# Changing a minibinder against a bacterial DUF4258 protein

The target is a bacterial DUF4258 domain-containing protein.

Target sequence: MNNSEKDSILFEIITPLGFVVRTTVGYWNIISTVKHPIMQNRLEDVMQTLMSPDEIRVSKNDEKVFLFYRADGNKRWVCAVSKKLEIDGFLITAYRTSAIKEGILLWQK

Starting binder: NLTAEESRLAIRYGGLLLAFLYENGFTEENERKFREYAKKRLKLTESQMKLVEEFAKEIKGYFDEYTEEYGEDYEERRRQ

A model of the two together, with the target as the first chain:
Amino acid sequence: MNNSEKDSILFEIITPLGFVVRTTVGYWNIISTVKHPIMQNRLEDVMQTLMSPDEIRVSKNDEKVFLFYRADGNKRWVCAVSKKLEIDGFLITAYRTSAIKEGILLWQK
Amino acid sequence: NLTAEESRLAIRYGGLLLAFLYENGFTEENERKFREYAKKRLKLTESQMKLVEEFAKEIKGYFDEYTEEYGEDYEERRRQ
């Protein structure tokens, strides 16, 4: 992947909180191949989790860090974690989990 | 408080820096390589580069903290 493709915007998704979350081709590659390989073919699931989550929690450690959860089968969830900046957000990571991490419930479908 | 322009720069080049470091290793040499690339090719100023590096460091912390728990795939990968 050349450098211009790596920093290309892969998606921009408006969340229920009213801000846009972005990620790049290169950063998604790190999430989905280096850190969480099971997510390789789940980009659309991550986009749906940001766009139409079941619930959103805010981190106790940083009020600008949000955890978006969407049900994905029996007792499983997709979690997308984003940091909100001035007007848009950065996708920190995404993974599949059996647990909803403790945080302050901010929004529920 | 970052401006909209600063936010876009942090997202774009902070992500690029992290991708480069995760792919090649978190070393002083690779950090220096990225700074040279950013100054020469991306034309980042010193203040913009500092912003990018500070953002990347912050995001790396959260990237390491937030991960799957009790997932079968996580347990399997952890053992490998």

Every structure and outcome here is a computational prediction, not an experimental measurement.

## F55H and F63T

The binder's Phe55 rests on target Leu85 and Phe90, and its Phe63 on target Tyr27, Lys35, Ile92 and Thr93. The mutant is predicted to lose affinity, so the starting binder remains the current lead.

His55 keeps the same neighbours, while Thr63 hydrogen-bonds to the target's Tyr27 and Ile92 backbone. Both are more polar than phenylalanine, so either may weaken hydrophobic packing.

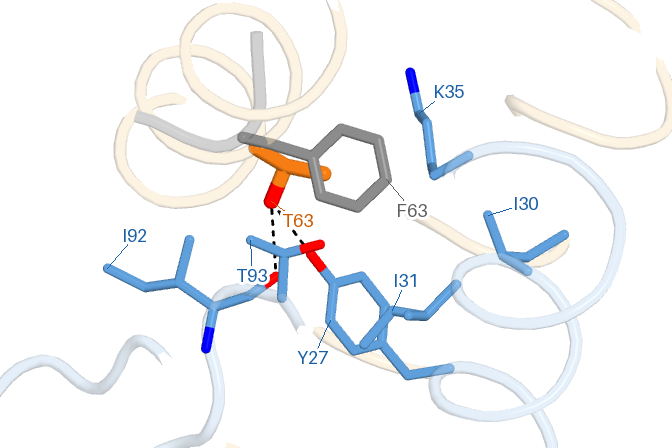
F63T near target Tyr27, Lys35 and Ile92, with the old side chain gray, the new one orange and target residues blue. In every panel, a dashed line is a polar contact in that particular model; a bond that most other predictions lack is treated as absent in the text.

## F63Q, E69Q and Y70W

Besides Phe63, this mutant replaces the binder's Glu69, salt-bridged to target Lys101, and Tyr70, whose backbone bonds to target Ser98. The modelled complex is about equally stable, and the lead stays.

Gln63 hydrogen-bonds to target Tyr27 and Thr93, Gln69 disengages, and Trp70 lies against target Tyr95 and Lys101. Position 63 apparently tolerates polarity, which casts suspicion on the earlier F55H.

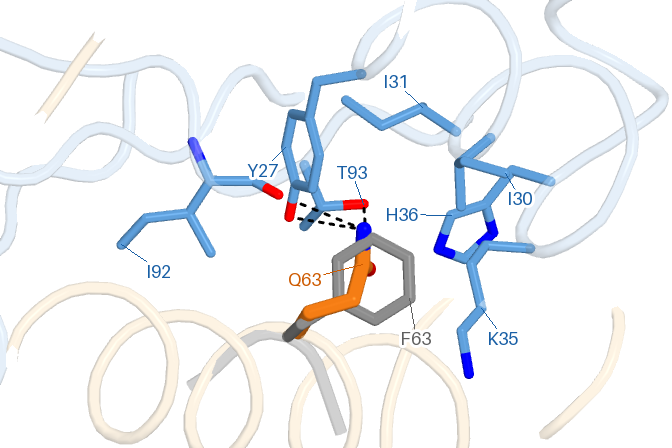
F63Q with target Tyr27, Lys35, Ile92 and Thr93.

## G15P, Y66E, E69N and E72R

The binder's Gly15 grazes target Tyr27 and Phe90, while Tyr66 nestles among target Val65, Leu67, Val81, Tyr95 and Lys101. Glu69 has its salt bridge, and Glu72 no steady partner. If these changes are introduced, predicted binding weakens sharply.

The binder shifts, and Glu66 touches only target Thr93. A charge probably suits this hydrophobic patch poorly, though Pro15 could also distort the first helix.

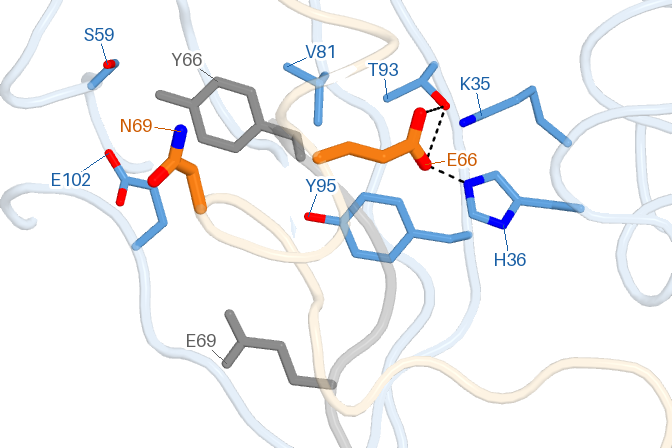
Y66E and E69N near target Val81, Thr93, Tyr95 and Glu102.

## S7E, T67N and E69A

The binder's Ser7 touches target Leu85, Thr67 brushes target Lys35, His36 and Tyr95, and Glu69 pairs with target Lys101. With these changes installed, the model gives an equivalent binder, which is not kept.

In a shifted pose, Glu7 hydrogen-bonds to the target backbone from Glu86 to Asp88, and Asn67 to target His36 and Thr93. Ala69 touches nothing steadily, so gains and losses may cancel.

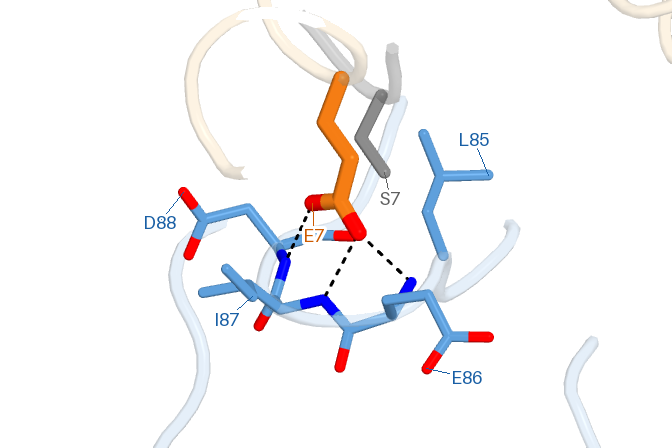
S7E beside target Leu85, Glu86, Ile87 and Asp88.

## I11D, E58T, E69Q and D73N

The binder's Ile11 sits on target Leu85 and Phe90. Glu58 and Glu69 pair with target Lys83 and Lys101 respectively, while Asp73 is free. In predicted binding, this is a step backward.

Both salt bridges vanish, though Asp11 forms one with target Arg22. That may not repay the cost of pressing a carboxylate against hydrophobic side chains.

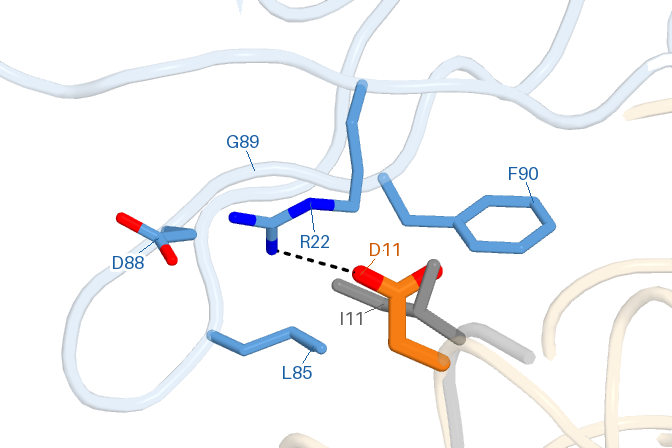
I11D with target Arg22, Leu85 and Phe90.

## S7E and A19V

In the first helix, Ser7 meets target Leu85 and Ala19 meets target Ile30. This mutant is predicted to gain affinity and becomes the current lead.

Glu7 again bonds to the backbone of target Glu86 and Ile87, whose loop can offer amide hydrogens to a carboxylate. Val19 spans target Gly26, Tyr27 and Ile30, plausibly filling space that alanine leaves open. Either change could be responsible.

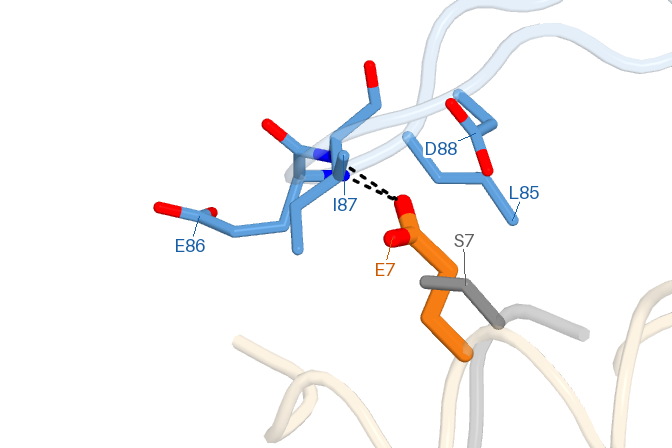
S7E against the target loop from Leu85 to Asp88.

## Y62H and F63L

The binder's Tyr62 hydrogen-bonds to target Asp62 and covers target Val65 and Ile92. Phe63 now contacts target Ile31, Lys35, Ile92 and Thr93. Following these changes, computed stability is about the same, and neither is kept.

His62 reproduces the tyrosine's contacts, and Leu63 fits against target Tyr27, Lys35 and Ile92. Smaller side chains seem sufficient here.

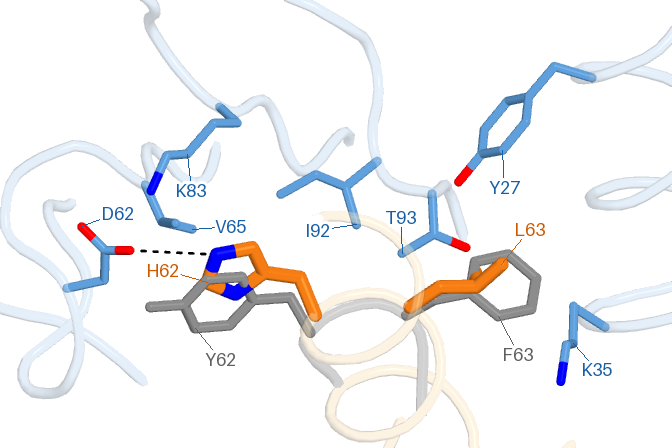
F63L and Y62H with target Tyr27, Lys35, Asp62 and Ile92.

## E7D, E58G, E72D and R77Y

The binder's Glu7 holds the target's Glu86 loop and Glu58 pairs with target Lys83, while Glu72 and Arg77 lack steady partners. If these changes are made, predicted binding stays about level, as does the lead.

Asp7 preserves the backbone bonds, and Tyr77 reaches target Ile38. Gly58 gives up the salt bridge, which therefore looks dispensable.

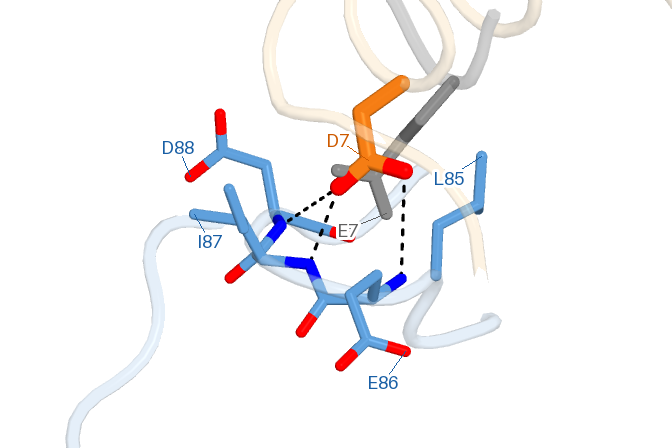
E7D beside target Glu86, Ile87 and Asp88.

## V19L and Y62N

The binder's Val19 lies on target Gly26, Tyr27 and Ile30, and Tyr62 on target Asp62, Val65 and Ile92. With both replaced, the binder is predicted to be equivalent and is set aside.

Leu19 trades target Tyr27 for Lys6, and Asn62 hydrogen-bonds to target Lys83. Both sites seem able to exchange partners cheaply.

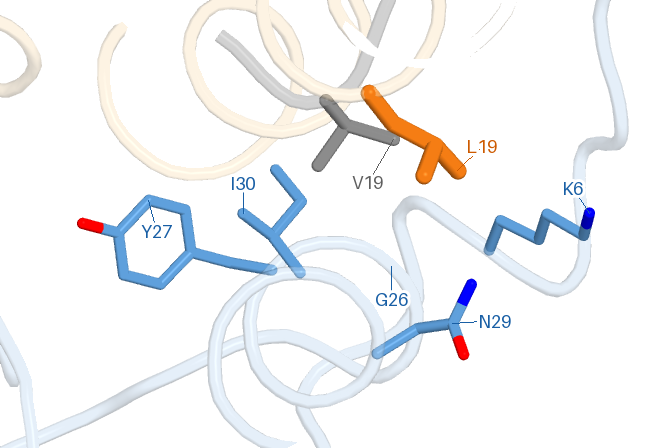
V19L near target Lys6, Gly26 and Ile30.

## Y62H, T67S, E68N and E69N

Along with Tyr62, this mutant alters the binder's Thr67, lightly touching target Lys35, Glu68, on target Tyr95, and Glu69, bonded to target Ser98 and Lys101. For predicted binding it is neither a gain nor a loss, so the lead holds.

His62 again mimics tyrosine, and Ser67 settles against target Lys35. Both asparagines disengage, suggesting that these glutamates contribute little.

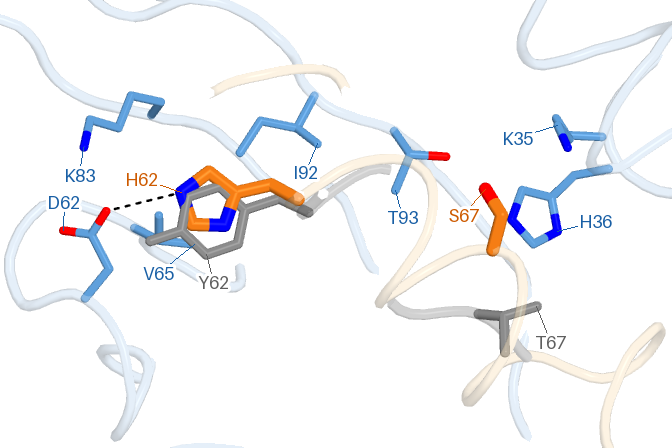
Y62H and T67S with target Lys35, Asp62, Val65 and Ile92.

## G15A, F63L, T67S and E68N

The binder's Gly15 skims target Tyr27 and Phe90, Phe63 and Thr67 border target Lys35, and Glu68 touches target Tyr95. The mutant is expected to gain affinity and takes over as the current lead.

Ala15 presses on target Tyr27 and Phe90, Leu63 and Ser67 contact target Lys35, and Asn68 lets go. The other changes appeared in neutral mutants, so G15A is a plausible, unproven cause: alanine adds a methyl group and favors helices.

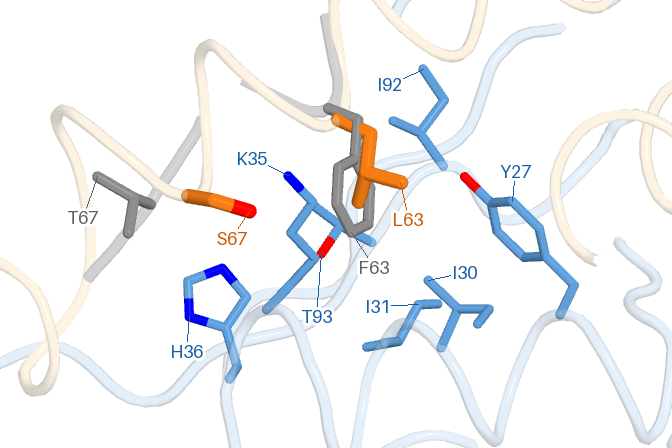
F63L and T67S near target Tyr27, Lys35 and His36.

## E7G, Y62A and Y66F

The binder's Glu7 grips the target's Glu86 loop, Tyr62 bonds to target Asp62, and Tyr66 covers target Leu67 and Val81 while bonding to Glu102. The resulting complex is computed to be about as stable, leaving the lead unchanged.

Gly7 loses contact and Ala62 retains only target Ile92, yet Phe66 still covers the hydrophobic patch. The ring at 66 apparently matters more than these side-chain hydrogen bonds.

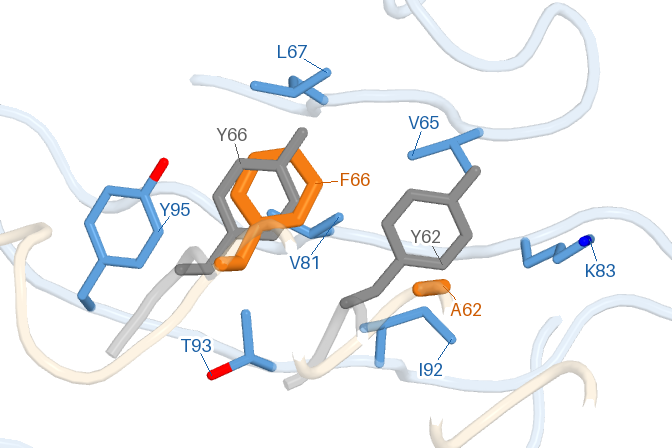
Y66F and Y62A with target Val65, Leu67, Val81 and Ile92.

## I11V, S67N and E72D

The binder's Ile11 contacts target Leu85 and Phe90, and Ser67 target Lys35. In this lead, Glu72 forms salt bridges with target Arg76 and Arg96. If these changes are introduced, predicted binding improves, and all are carried forward.

Val11 keeps target Phe90, and Asn67 keeps target Lys35. Asp72 retains the bridge to target Arg76 and adds a bond to the target's Ser98 backbone. The shorter acid may fit better, but these contacts do not clearly explain the gain.

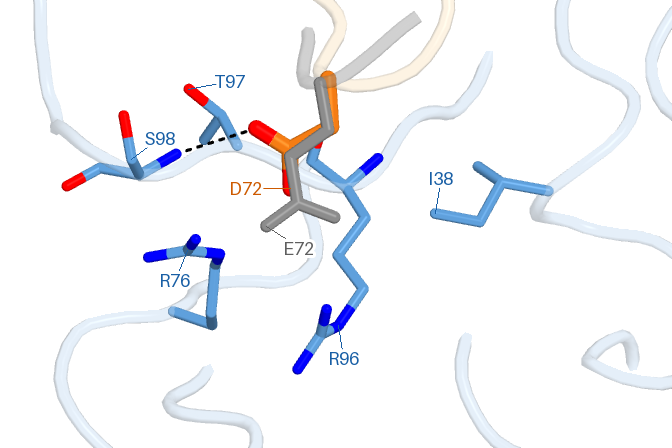
E72D with target Arg76, Arg96, Thr97 and Ser98.

## F20W, D72S, D73M and E75S

The binder's Phe20 has no steady partner. In its last helix, Asp72 engages target Arg76, Asp73 target His36, and Glu75 target Lys101. With these changes installed, the prediction is an equivalent binder, which is not adopted.

Trp20 reaches target Asn3, while positions 72, 73 and 75 all detach. Their polar contacts may be worth little, unless the tryptophan compensates.

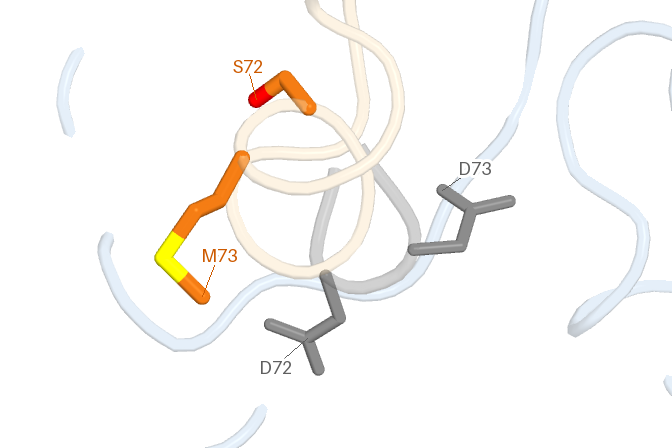
D72S and D73M, with the old binder laid onto the new pose and no target residue close enough to draw.

## F20Y and E65D

The binder's Phe20 is unengaged, and Glu65 hydrogen-bonds to target Asn61. In modelled binding, this mutant is neither ahead nor behind, and the lead stays.

Neither Tyr20 nor Asp65 makes steady contact, so the lost bond seems peripheral.

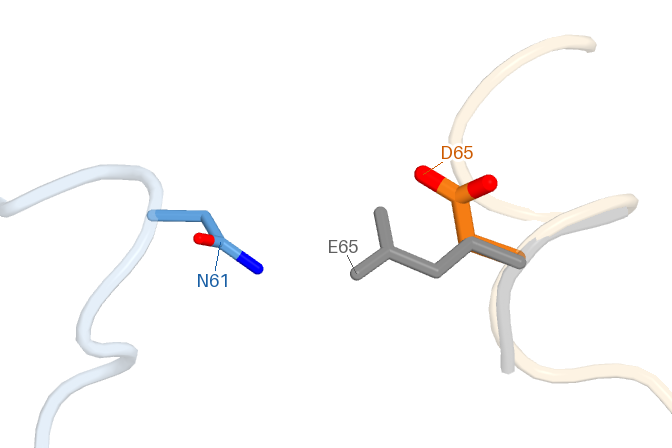
E65D beside target Asn61.

## E7Y, E58Y, Y66K and R77N

The binder's Glu7 binds the target's Glu86 loop, Glu58 pairs with target Lys83, Tyr66 covers target Val65, Leu67 and Val81, and Arg77 grazes target Lys35 and Pro37. The mutant is predicted to lose a great deal of affinity.

The pose moves, Tyr7 lacks the backbone bonds, and Lys66 leaves the patch. Since glycine is tolerated at 7 and 58, the charge at 66 is the likeliest cause, although the bulky tyrosines may contribute.

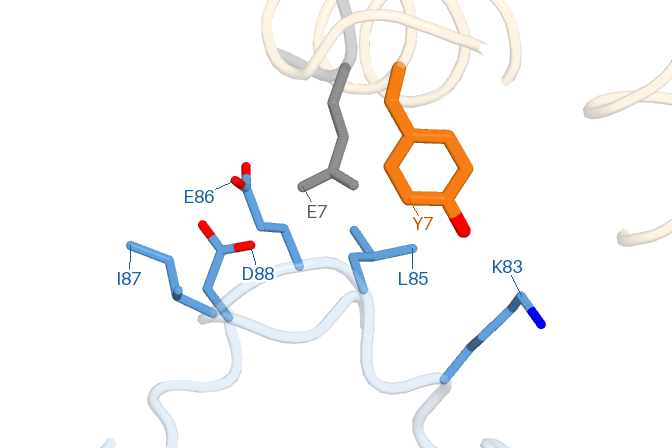
E7Y near target Leu85, Glu86 and Ile87.

## Y66F, N67S and E69G

The binder's Tyr66 occupies its hydrophobic patch, Asn67 leans on target Lys35, and Glu69 only brushes target Lys101. Following these changes, the modelled complex is about equally stable, so they are dropped.

Phe66 contacts target Leu67, Val81, Thr93 and Tyr95, and Ser67 hydrogen-bonds to target Lys35. Again the tyrosine hydroxyl looks optional.

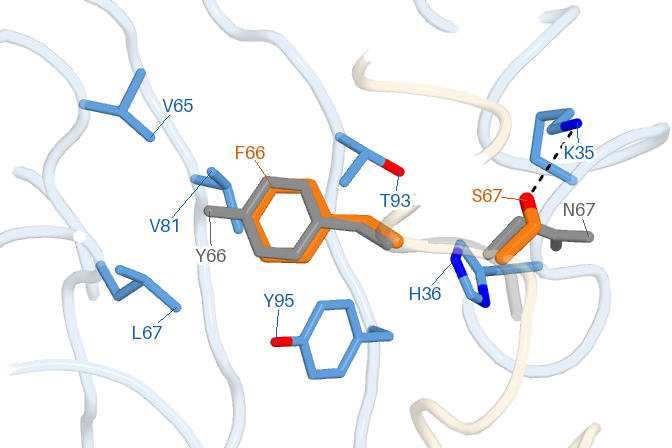
Y66F and N67S with target Lys35, Leu67, Val81 and Tyr95.

## F55E, E58D and Y66F

The binder's Phe55 lies on target Leu85 and Phe90, Glu58 pairs with target Lys83, and Tyr66 covers target Val65, Leu67 and Val81. If these changes are introduced, predicted binding weakens greatly.

Phe66 keeps those contacts, but Glu55 scarcely reaches target Phe90, Asp58 disengages and the binder shifts. With Y66F and loss of this salt bridge tolerated elsewhere, F55E is the main suspect: it swaps hydrophobic packing for a charge.

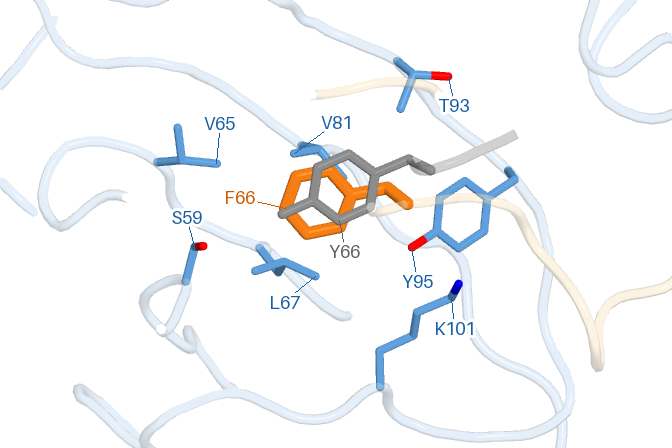
Y66F with target Val65, Leu67 and Val81.

## What this target wants

The best design carries S7E, I11V, G15A, A19V, F63L, T67N, E68N and E72D, and is predicted to bind far better than the start.

Final binder: NLTAEEERLAVRYGALLLVFLYENGFTEENERKFREYAKKRLKLTESQMKLVEEFAKEIKGYLDEYNNEYGDDYEERRRQ

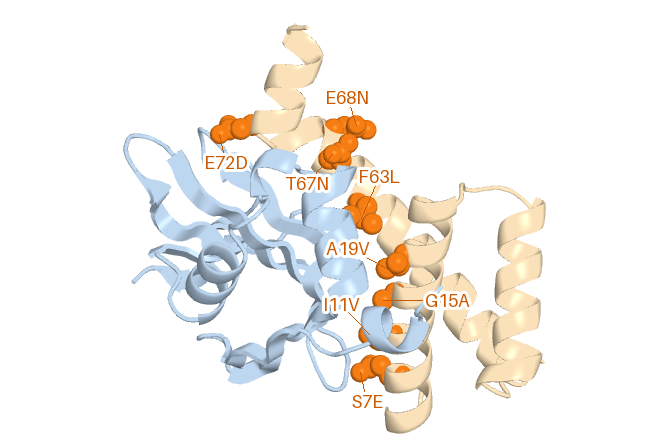
The final complex, with the target pale blue, the binder pale orange and side chains that differ from the start as orange spheres.

The predictions favor hydrophobic coverage of the target's strands: phenylalanine at binder position 55 against target Leu85 and Phe90, and tyrosine or phenylalanine at 66 against target Val65, Leu67 and Val81. They also favor compact nonpolar residues along the first helix, with Val11 and Ala15 on target Phe90 and Val19 on target Gly26, Tyr27 and Ile30.

Acids at binder positions 7 and 72 suit the target's Glu86 loop and Arg76, though both appear replaceable. Positions 62, 63 and 67 to 69 accept varied side chains.

The predictions disfavor mutants with charges at 11, 55 or 66, histidine at 55, or proline at 15. Because changes always come in groups, each of these assignments remains an inference.